# Editing a nanobody against a Bacteroidia cupin

The target was a Cupin 2 conserved barrel domain-containing protein from Bacteroidia.

Target sequence: MKGELNSKILVNRPDKQVVLTIIHKDTEIDSFQSDDSVTLFVVGGKLKLHTRKESIILKEGQLLKLHKKVNYSFTTWKETVFLLTIVNR

Starting nanobody, numbered sequentially rather than by an antibody scheme: QVQLQESGGGLVQAGGSLRLSCAASGRNFSDYDMGWFRQAPGKEREFVAAITGIPNLIKYVDSVKGRFTISRDNSKNTVYLEMNSLKPEDTAVYYCGANTIDYVHFTEPEGYDYWGQGTQVTVSS

The two are predicted to dock like this:
């Protein structure tokens, strides 16, 4: 098993964080869940997000608002870069 | 300058459960990527589970998926590994690692710059 993931916080404010994440090709992230409002924007590559009920593929330039408290897993086929905007209420 | 201390290891029958804890010292715990690794005698240290600082992205080695759960409590500077349905093959010293720098391998030991002393988990048949 092999994988590579890097994250960098670009904005870190009391009510808002913007995090850049890079995931290597052919990688599976098993779980992501947040109580906060999260928006995911794909900067490059292709990201599959799936829950127990559905899956969706986001390509470069596409954006999705994630449901609060829903567990998402991520899958990549090639190096994928995305931004997470996390808003704490 | 981070100190990590594992606890919760022990002897358990196959099919049993244990919860490991790793208490971290230092500031900015919420920013650290945290991982659990294990090492059986005569083998290399292998990845078990990891959780990033922010966002909290979680990854497991395939052999523990569905059985182990990693979590963190930033208010207590602690990461946990809940181990259920334990097997004799899970017997090892379990180490907690912290990554306090950017751009490292998430699942590789070289991606972690601080380590605890380890806690022994022994699963008998």

All structures and changes in binding below were computed, not measured.

## Variant 1: Asn56Met and Phe106Leu

In the binder's CDR2, Asn56 grazed the target's Ser31 and Phe32, while Phe106 in CDR3 rested on target Leu5. The predicted effect of these edits was unfavorable for binding. Met56 stayed peripheral and Leu106 only brushed Leu5, suggesting that the smaller side chain covered less of this hydrophobic spot.

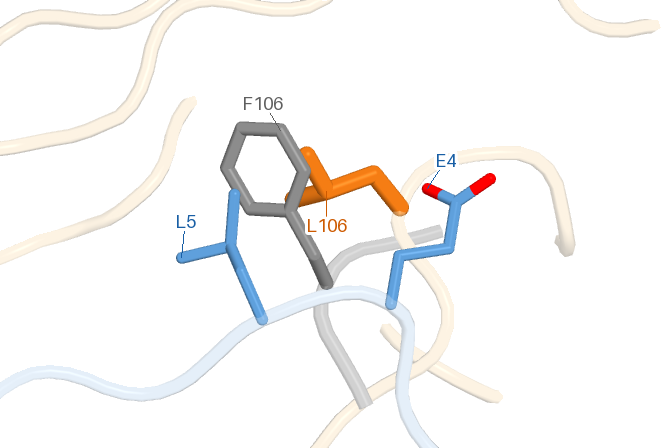
Phe106Leu near target Glu4 and Leu5, with the old side chain gray, the new one orange and target residues blue. These views use one predicted model apiece and draw its polar contacts as dashes; the text follows the consensus of the predictions, so the two can differ.

## Variant 2: Asp102Pro and Phe106Arg

The binder's Asp102, in CDR3, lightly touched target Ser7 and Lys8, and Phe106 lay against target Leu5. With both edits, predicted affinity fell. Neither replacement held a steady contact, and binder Ile54 left target Gln17. Charged arginine seems a poor partner for leucine, though proline may also have strained the loop.

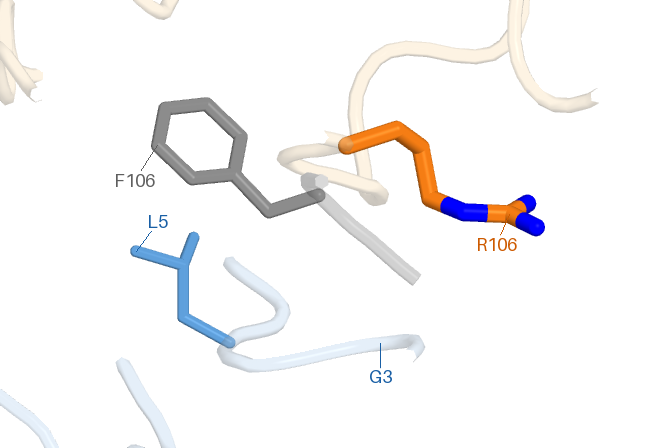
Phe106Arg near target Gly3 and Leu5.

## Variant 3: Ile54Trp and Asp102Ser

Ile54 in CDR2 sat against the target's Ile9 and Gln17, with binder Asp102 just reaching target Ser7 and Lys8. These edits strongly disfavored modelled binding. No reliable arrangement of the complex emerged, so crowding by tryptophan is only a guess.

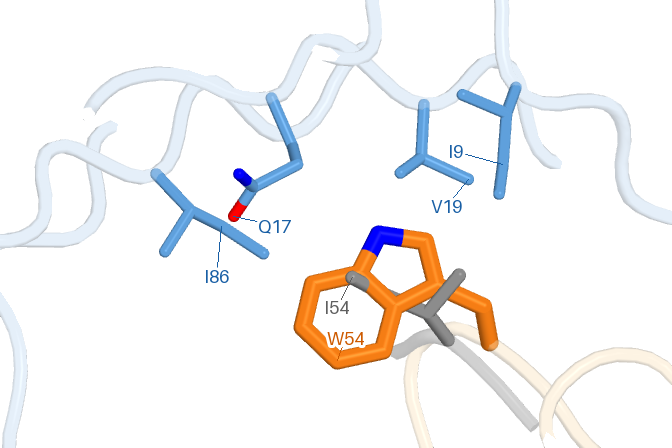
Ile54Trp near target Ile9, Gln17, Val19 and Ile86.

## Variant 4: Asp31Ile and Ile58Tyr

The binder's Asp31, in CDR1, skimmed target Ile9. Ile58 in CDR2 formed backbone hydrogen bonds with target Asp30 and Ser31 and leaned on the latter. The computed effect was unfavorable. Yet Ile31 settled against Ile9, Tyr58 kept isoleucine's contacts, and binder Phe106 reached target Glu4. The contacts did not explain the decline.

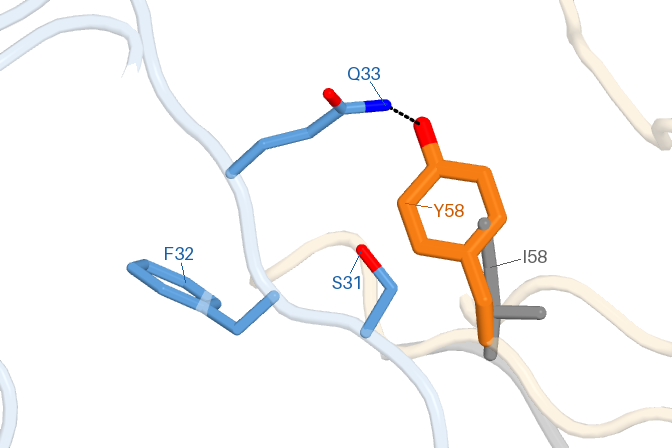
Ile58Tyr near target Ser31, Phe32 and Gln33.

## Variant 5: Asp31Thr and Ile101Gly

Binder Asp31 made only glancing contact with target Ile9, and Ile101 in CDR3 had no lasting partner. Carrying both edits raised predicted affinity, making this the incumbent. Neither new residue touched the target steadily, while binder Phe106 gained target Glu4 and binder Ile54 lost target Gln17. Removing a charge beside a hydrophobic residue may have helped, or glycine may have relaxed CDR3.

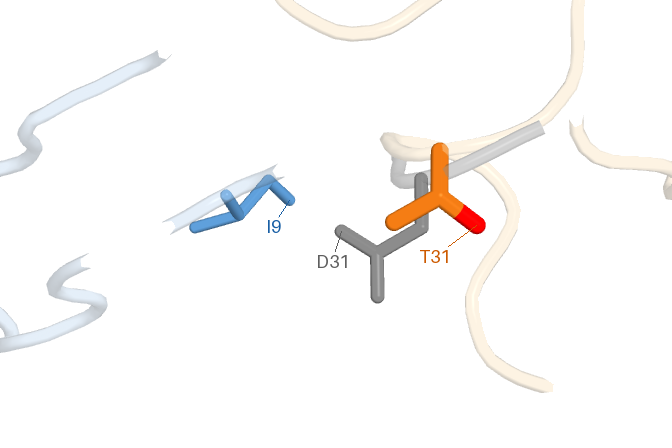
Asp31Thr near target Ile9.

## Variant 6: Pro55Ser

Pro55 in CDR2 nestled against the target's Val19, Phe32 and Leu84. Serine here favored predicted binding and joined the incumbent. Ser55 retained only Val19, but binder Ile54 now met target Gln17 and Val19, and binder Thr31 met target Ile9. The binder's Val104 and Phe106 lost contacts with target Glu4. A small, less rigid residue perhaps let its neighbors settle more closely.

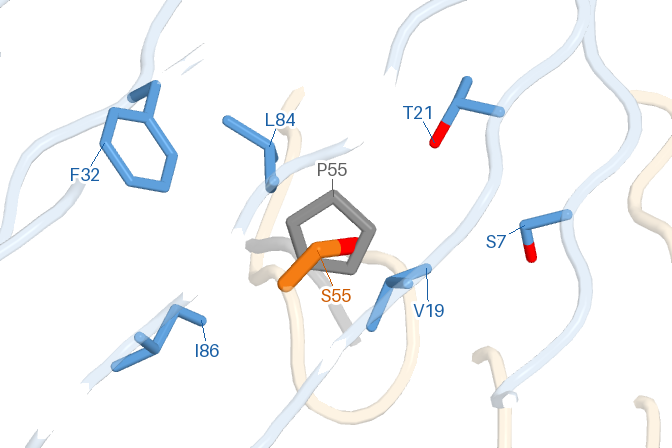
Pro55Ser near target Val19, Phe32 and Leu84.

## Variant 7: Ser55Asn and Asp102Ser

The incumbent's Ser55 touched target Val19, and its Asp102 now rested on target Lys8. The predicted effect was strongly unfavorable. Asn55 added target Leu84 and a hydrogen bond to target Thr21, whereas Ser102 merely brushed target Ser7. Burying a larger polar group could have been costly, as could removing the acid beside Lys8.

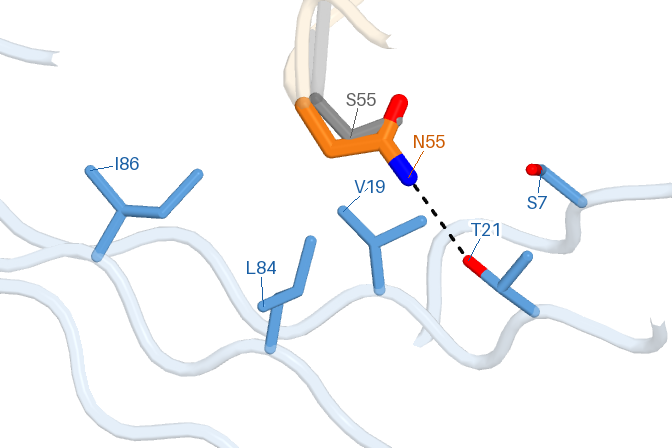
Ser55Asn near target Val19, Thr21 and Leu84.

## Variant 8: Ser55Leu

This edit put a hydrophobic side chain where the binder's Ser55 met target Val19. Expected affinity dropped. Leu55 touched both Val19 and target Leu84, an apparently good chemical match, so the position may simply have had little room for bulk.

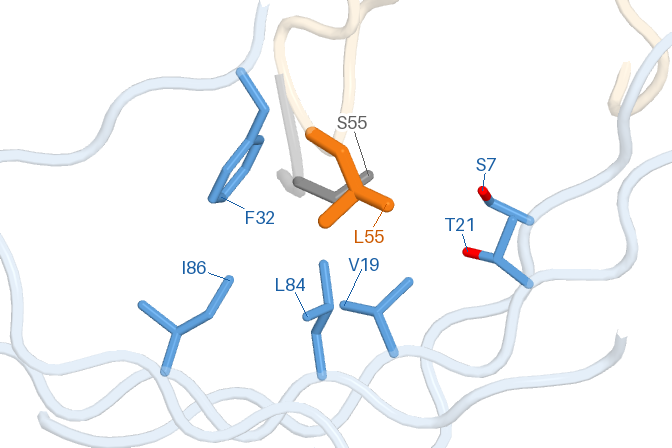
Ser55Leu near target Val19, Phe32 and Leu84.

## Variant 9: His105Arg

His105 in CDR3 lay against target Gly3 and hydrogen-bonded to its backbone. Arginine had a roughly neutral influence on modelled binding, and the incumbent stayed. Arg105 found no stable partner, implying that histidine's hold on the target's N-terminal loop contributed little.

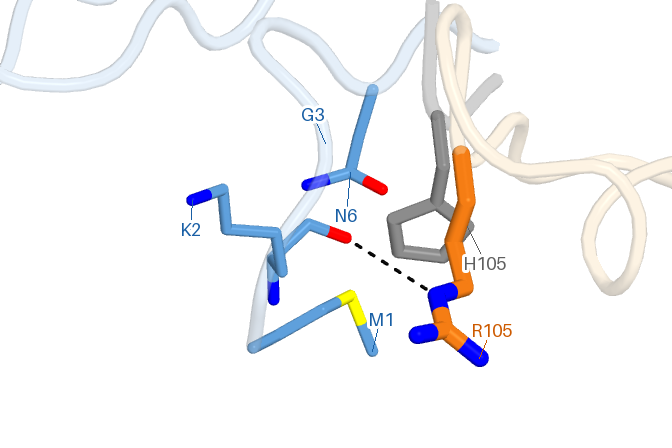
His105Arg near target Lys2, Gly3 and Asn6.

## Variant 10: Tyr103Ser and Glu110Ser

In CDR3, Tyr103 leaned on target Asn6, and Glu110 made no consistent contact. The computed effect was favorable, and both edits entered the incumbent. Ser103 sat against target Ser7, hydrogen-bonding through backbone and side chain, while binder His105 released target Gly3. Shedding the ring plausibly let CDR3 approach the target's strand. Ser110 remained out of contact, though losing its charge may also have mattered.

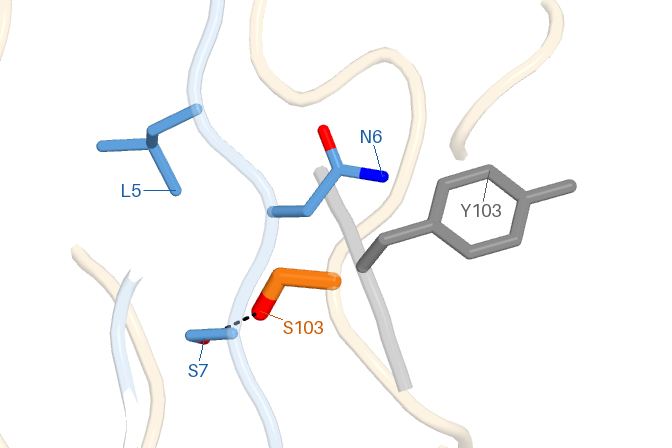
Tyr103Ser near target Leu5, Asn6 and Ser7.

## Variant 11: Lys59Asn and His105Tyr

Lys59 in CDR2 formed a salt bridge with target Asp30 and hydrogen-bonded to the backbone of target Glu28. Binder His105 grazed target Glu4 and Leu5. With these edits, predicted affinity declined. Asn59 bonded to the Glu28 and Asp30 backbones and touched target Ile29, while Tyr105 only skimmed Glu4. Binder Leu57 lost target Thr21, and binder Asp102 lost its salt bridge to target Lys8. Giving up charge pairs was a likely cost.

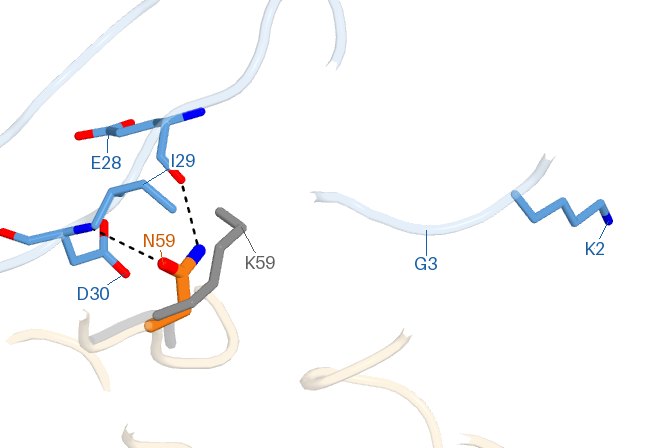
Lys59Asn near target Glu28, Ile29 and Asp30.

## Variant 12: Thr52Asn

Thr52 in CDR2 pressed against target Leu5. Asparagine here strongly disfavored predicted binding. Asn52 barely reached target Leu5 and Ser7, and the binder's Thr31, Asp102 and Thr107 lost contacts with target Ile9, Lys8 and Glu4, respectively. Threonine's compact, partly nonpolar side chain probably suited Leu5 and helped seat the surrounding loops.

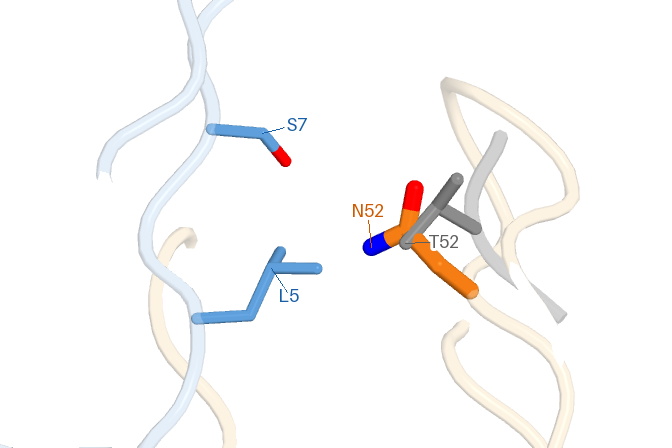
Thr52Asn near target Leu5 and Ser7.

## Variant 13: Leu57Ile and Phe106Ile

Leu57 in CDR2 fitted among the target's Thr21, Ile29, Phe32 and Leu84. Binder Phe106 covered target Leu5, its backbone bonding to target Glu4. The modelled effect was unfavorable. Ile57 kept only Ile29 and Leu84, and Ile106 hardly touched Leu5, although binder His105 picked up target Lys2 and Gly3. Both replacements were hydrophobic, so shape was the likelier problem.

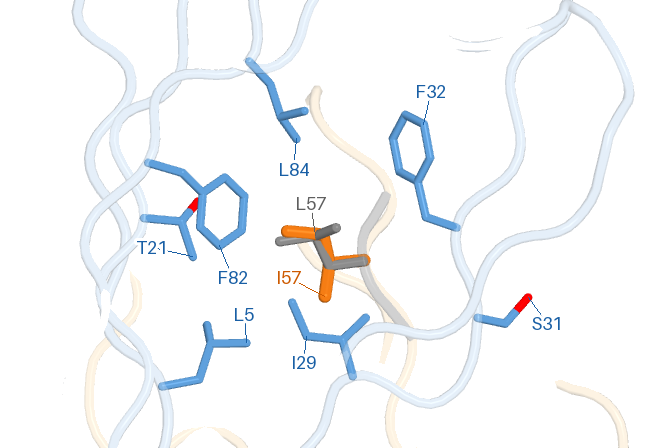
Leu57Ile near target Thr21, Ile29, Phe32 and Leu84.

## Variant 14: Ile58Tyr and Asp102Tyr

The binder's Ile58 paired its backbone with target Asp30 and Ser31, and Asp102 made a salt bridge to target Lys8. With both tyrosines, expected affinity fell sharply. The complex could not be modelled with confidence. Tyrosine cannot supply that salt bridge, but neither edit could be singled out.

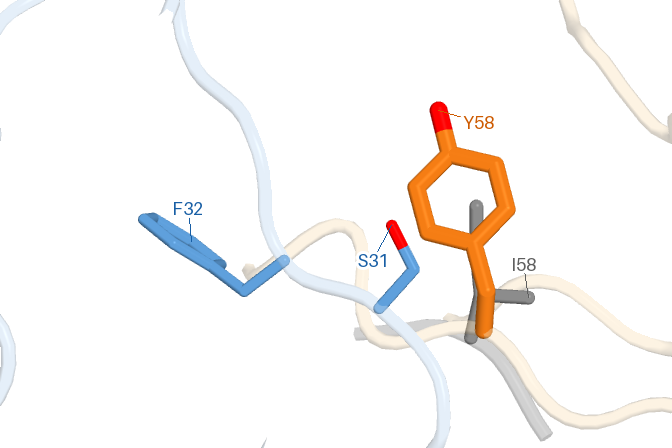
Ile58Tyr near target Ser31 and Phe32.

## Variant 15: Glu108Leu

Glu108 in CDR3 sat close to the similarly charged target Glu4. Leucine had little influence on predicted binding and was not kept. Leu108 just brushed Glu4. Any repulsion it relieved was presumably weak, perhaps screened by water.

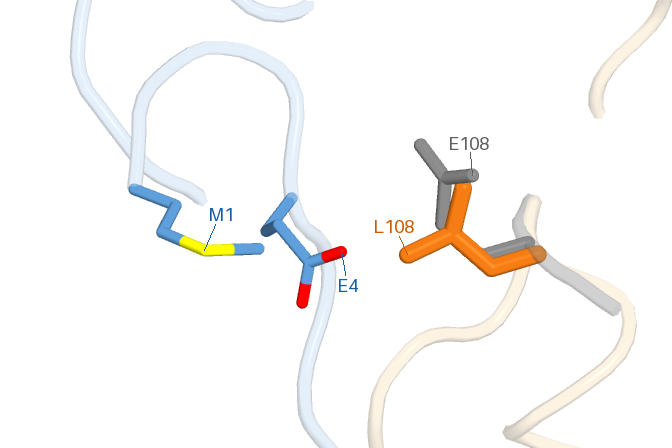
Glu108Leu near target Met1 and Glu4.

## Variant 16: Ile58His and Thr107His

Binder Ile58 lay along target Asp30 and Ser31, and Thr107 in CDR3 hydrogen-bonded to target Glu4. The computed effect was strongly unfavorable. His58 kept the backbone pairing and added a bond to Ser31's backbone, while His107 traded Glu4 for target Met1. Binder Ser103 lost its backbone bond to target Ser7, and binder Leu57 and Asp102 slipped off target Thr21 and Lys8. The bulkier rings may have shifted both loops.

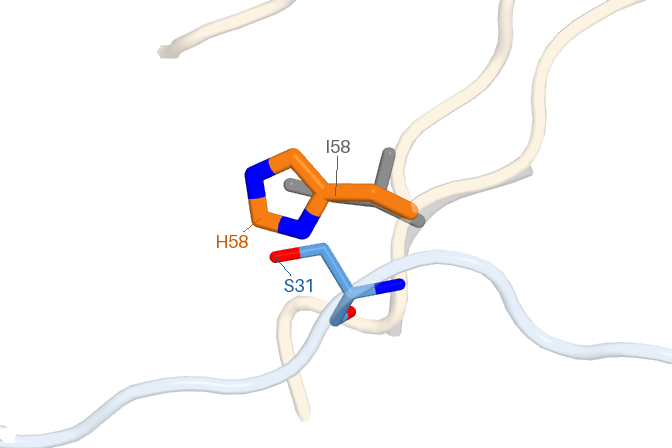
Ile58His near target Ser31.

## Variant 17: Ser55Leu

This edit returned on the newer incumbent, whose Ser55 still touched target Val19. Predicted affinity fell steeply. Leu55 again reached Val19 and target Leu84, but binder Leu57 and Asp102 lost their packing against target Thr21 and Lys8. Extra bulk here seemed to unseat contacts elsewhere.

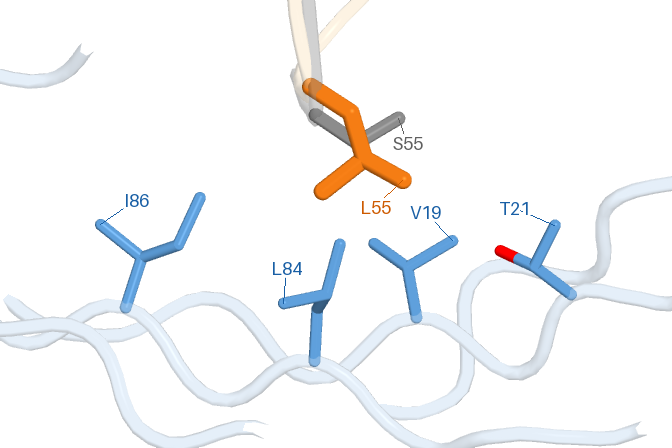
Ser55Leu near target Val19, Thr21 and Leu84.

## The best design

Variant 10 was the overall best, carrying Asp31Thr, Pro55Ser, Ile101Gly, Tyr103Ser and Glu110Ser. It was predicted to bind far better than the starting nanobody, with a confidently modelled interface.

Final sequence: QVQLQESGGGLVQAGGSLRLSCAASGRNFSTYDMGWFRQAPGKEREFVAAITGISNLIKYVDSVKGRFTISRDNSKNTVYLEMNSLKPEDTAVYYCGANTGDSVHFTEPSGYDYWGQGTQVTVSS

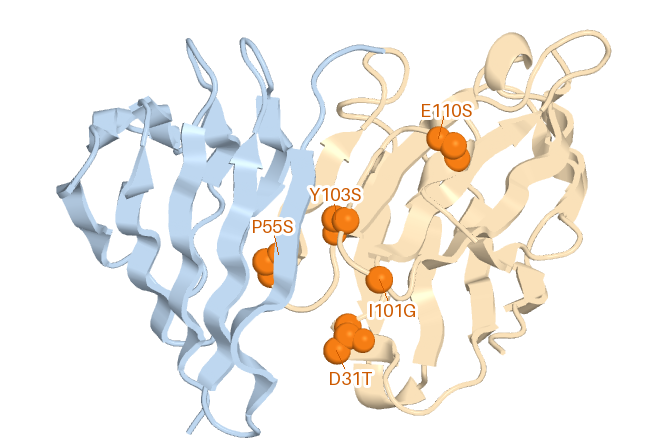
The final complex, with the target pale blue, the binder pale orange and side chains that differ from the start as orange spheres.

## What this target wants

The predictions favored a closely fitted CDR2: threonine at binder position 52 against target Leu5, isoleucine at 54 against target Ile9, Gln17 and Val19, a small serine at 55, and leucine at 57 among target Thr21, Ile29, Phe32 and Leu84. Binder Ile58 and Tyr60 supplied backbone hydrogen bonds around target Asp30, while binder Lys59 and Lys65 complemented the acidic patch of target Glu28 and Asp30.

In CDR3, they favored an acid at 102 for target Lys8, serine at 103 for target Ser7, phenylalanine at 106 for target Leu5, and threonine at 107 for target Glu4. These preferences are less certain, since none was tested alone. Binder positions 105 and 108 appeared tolerant.

The clearest edits to avoid were asparagine at binder position 52 and leucine at 55. Rings at 54 or 58 also fared poorly, though always alongside another edit. Overall, the predictions favored compact side chains that let the loops sit close over larger ones that merely added local contacts.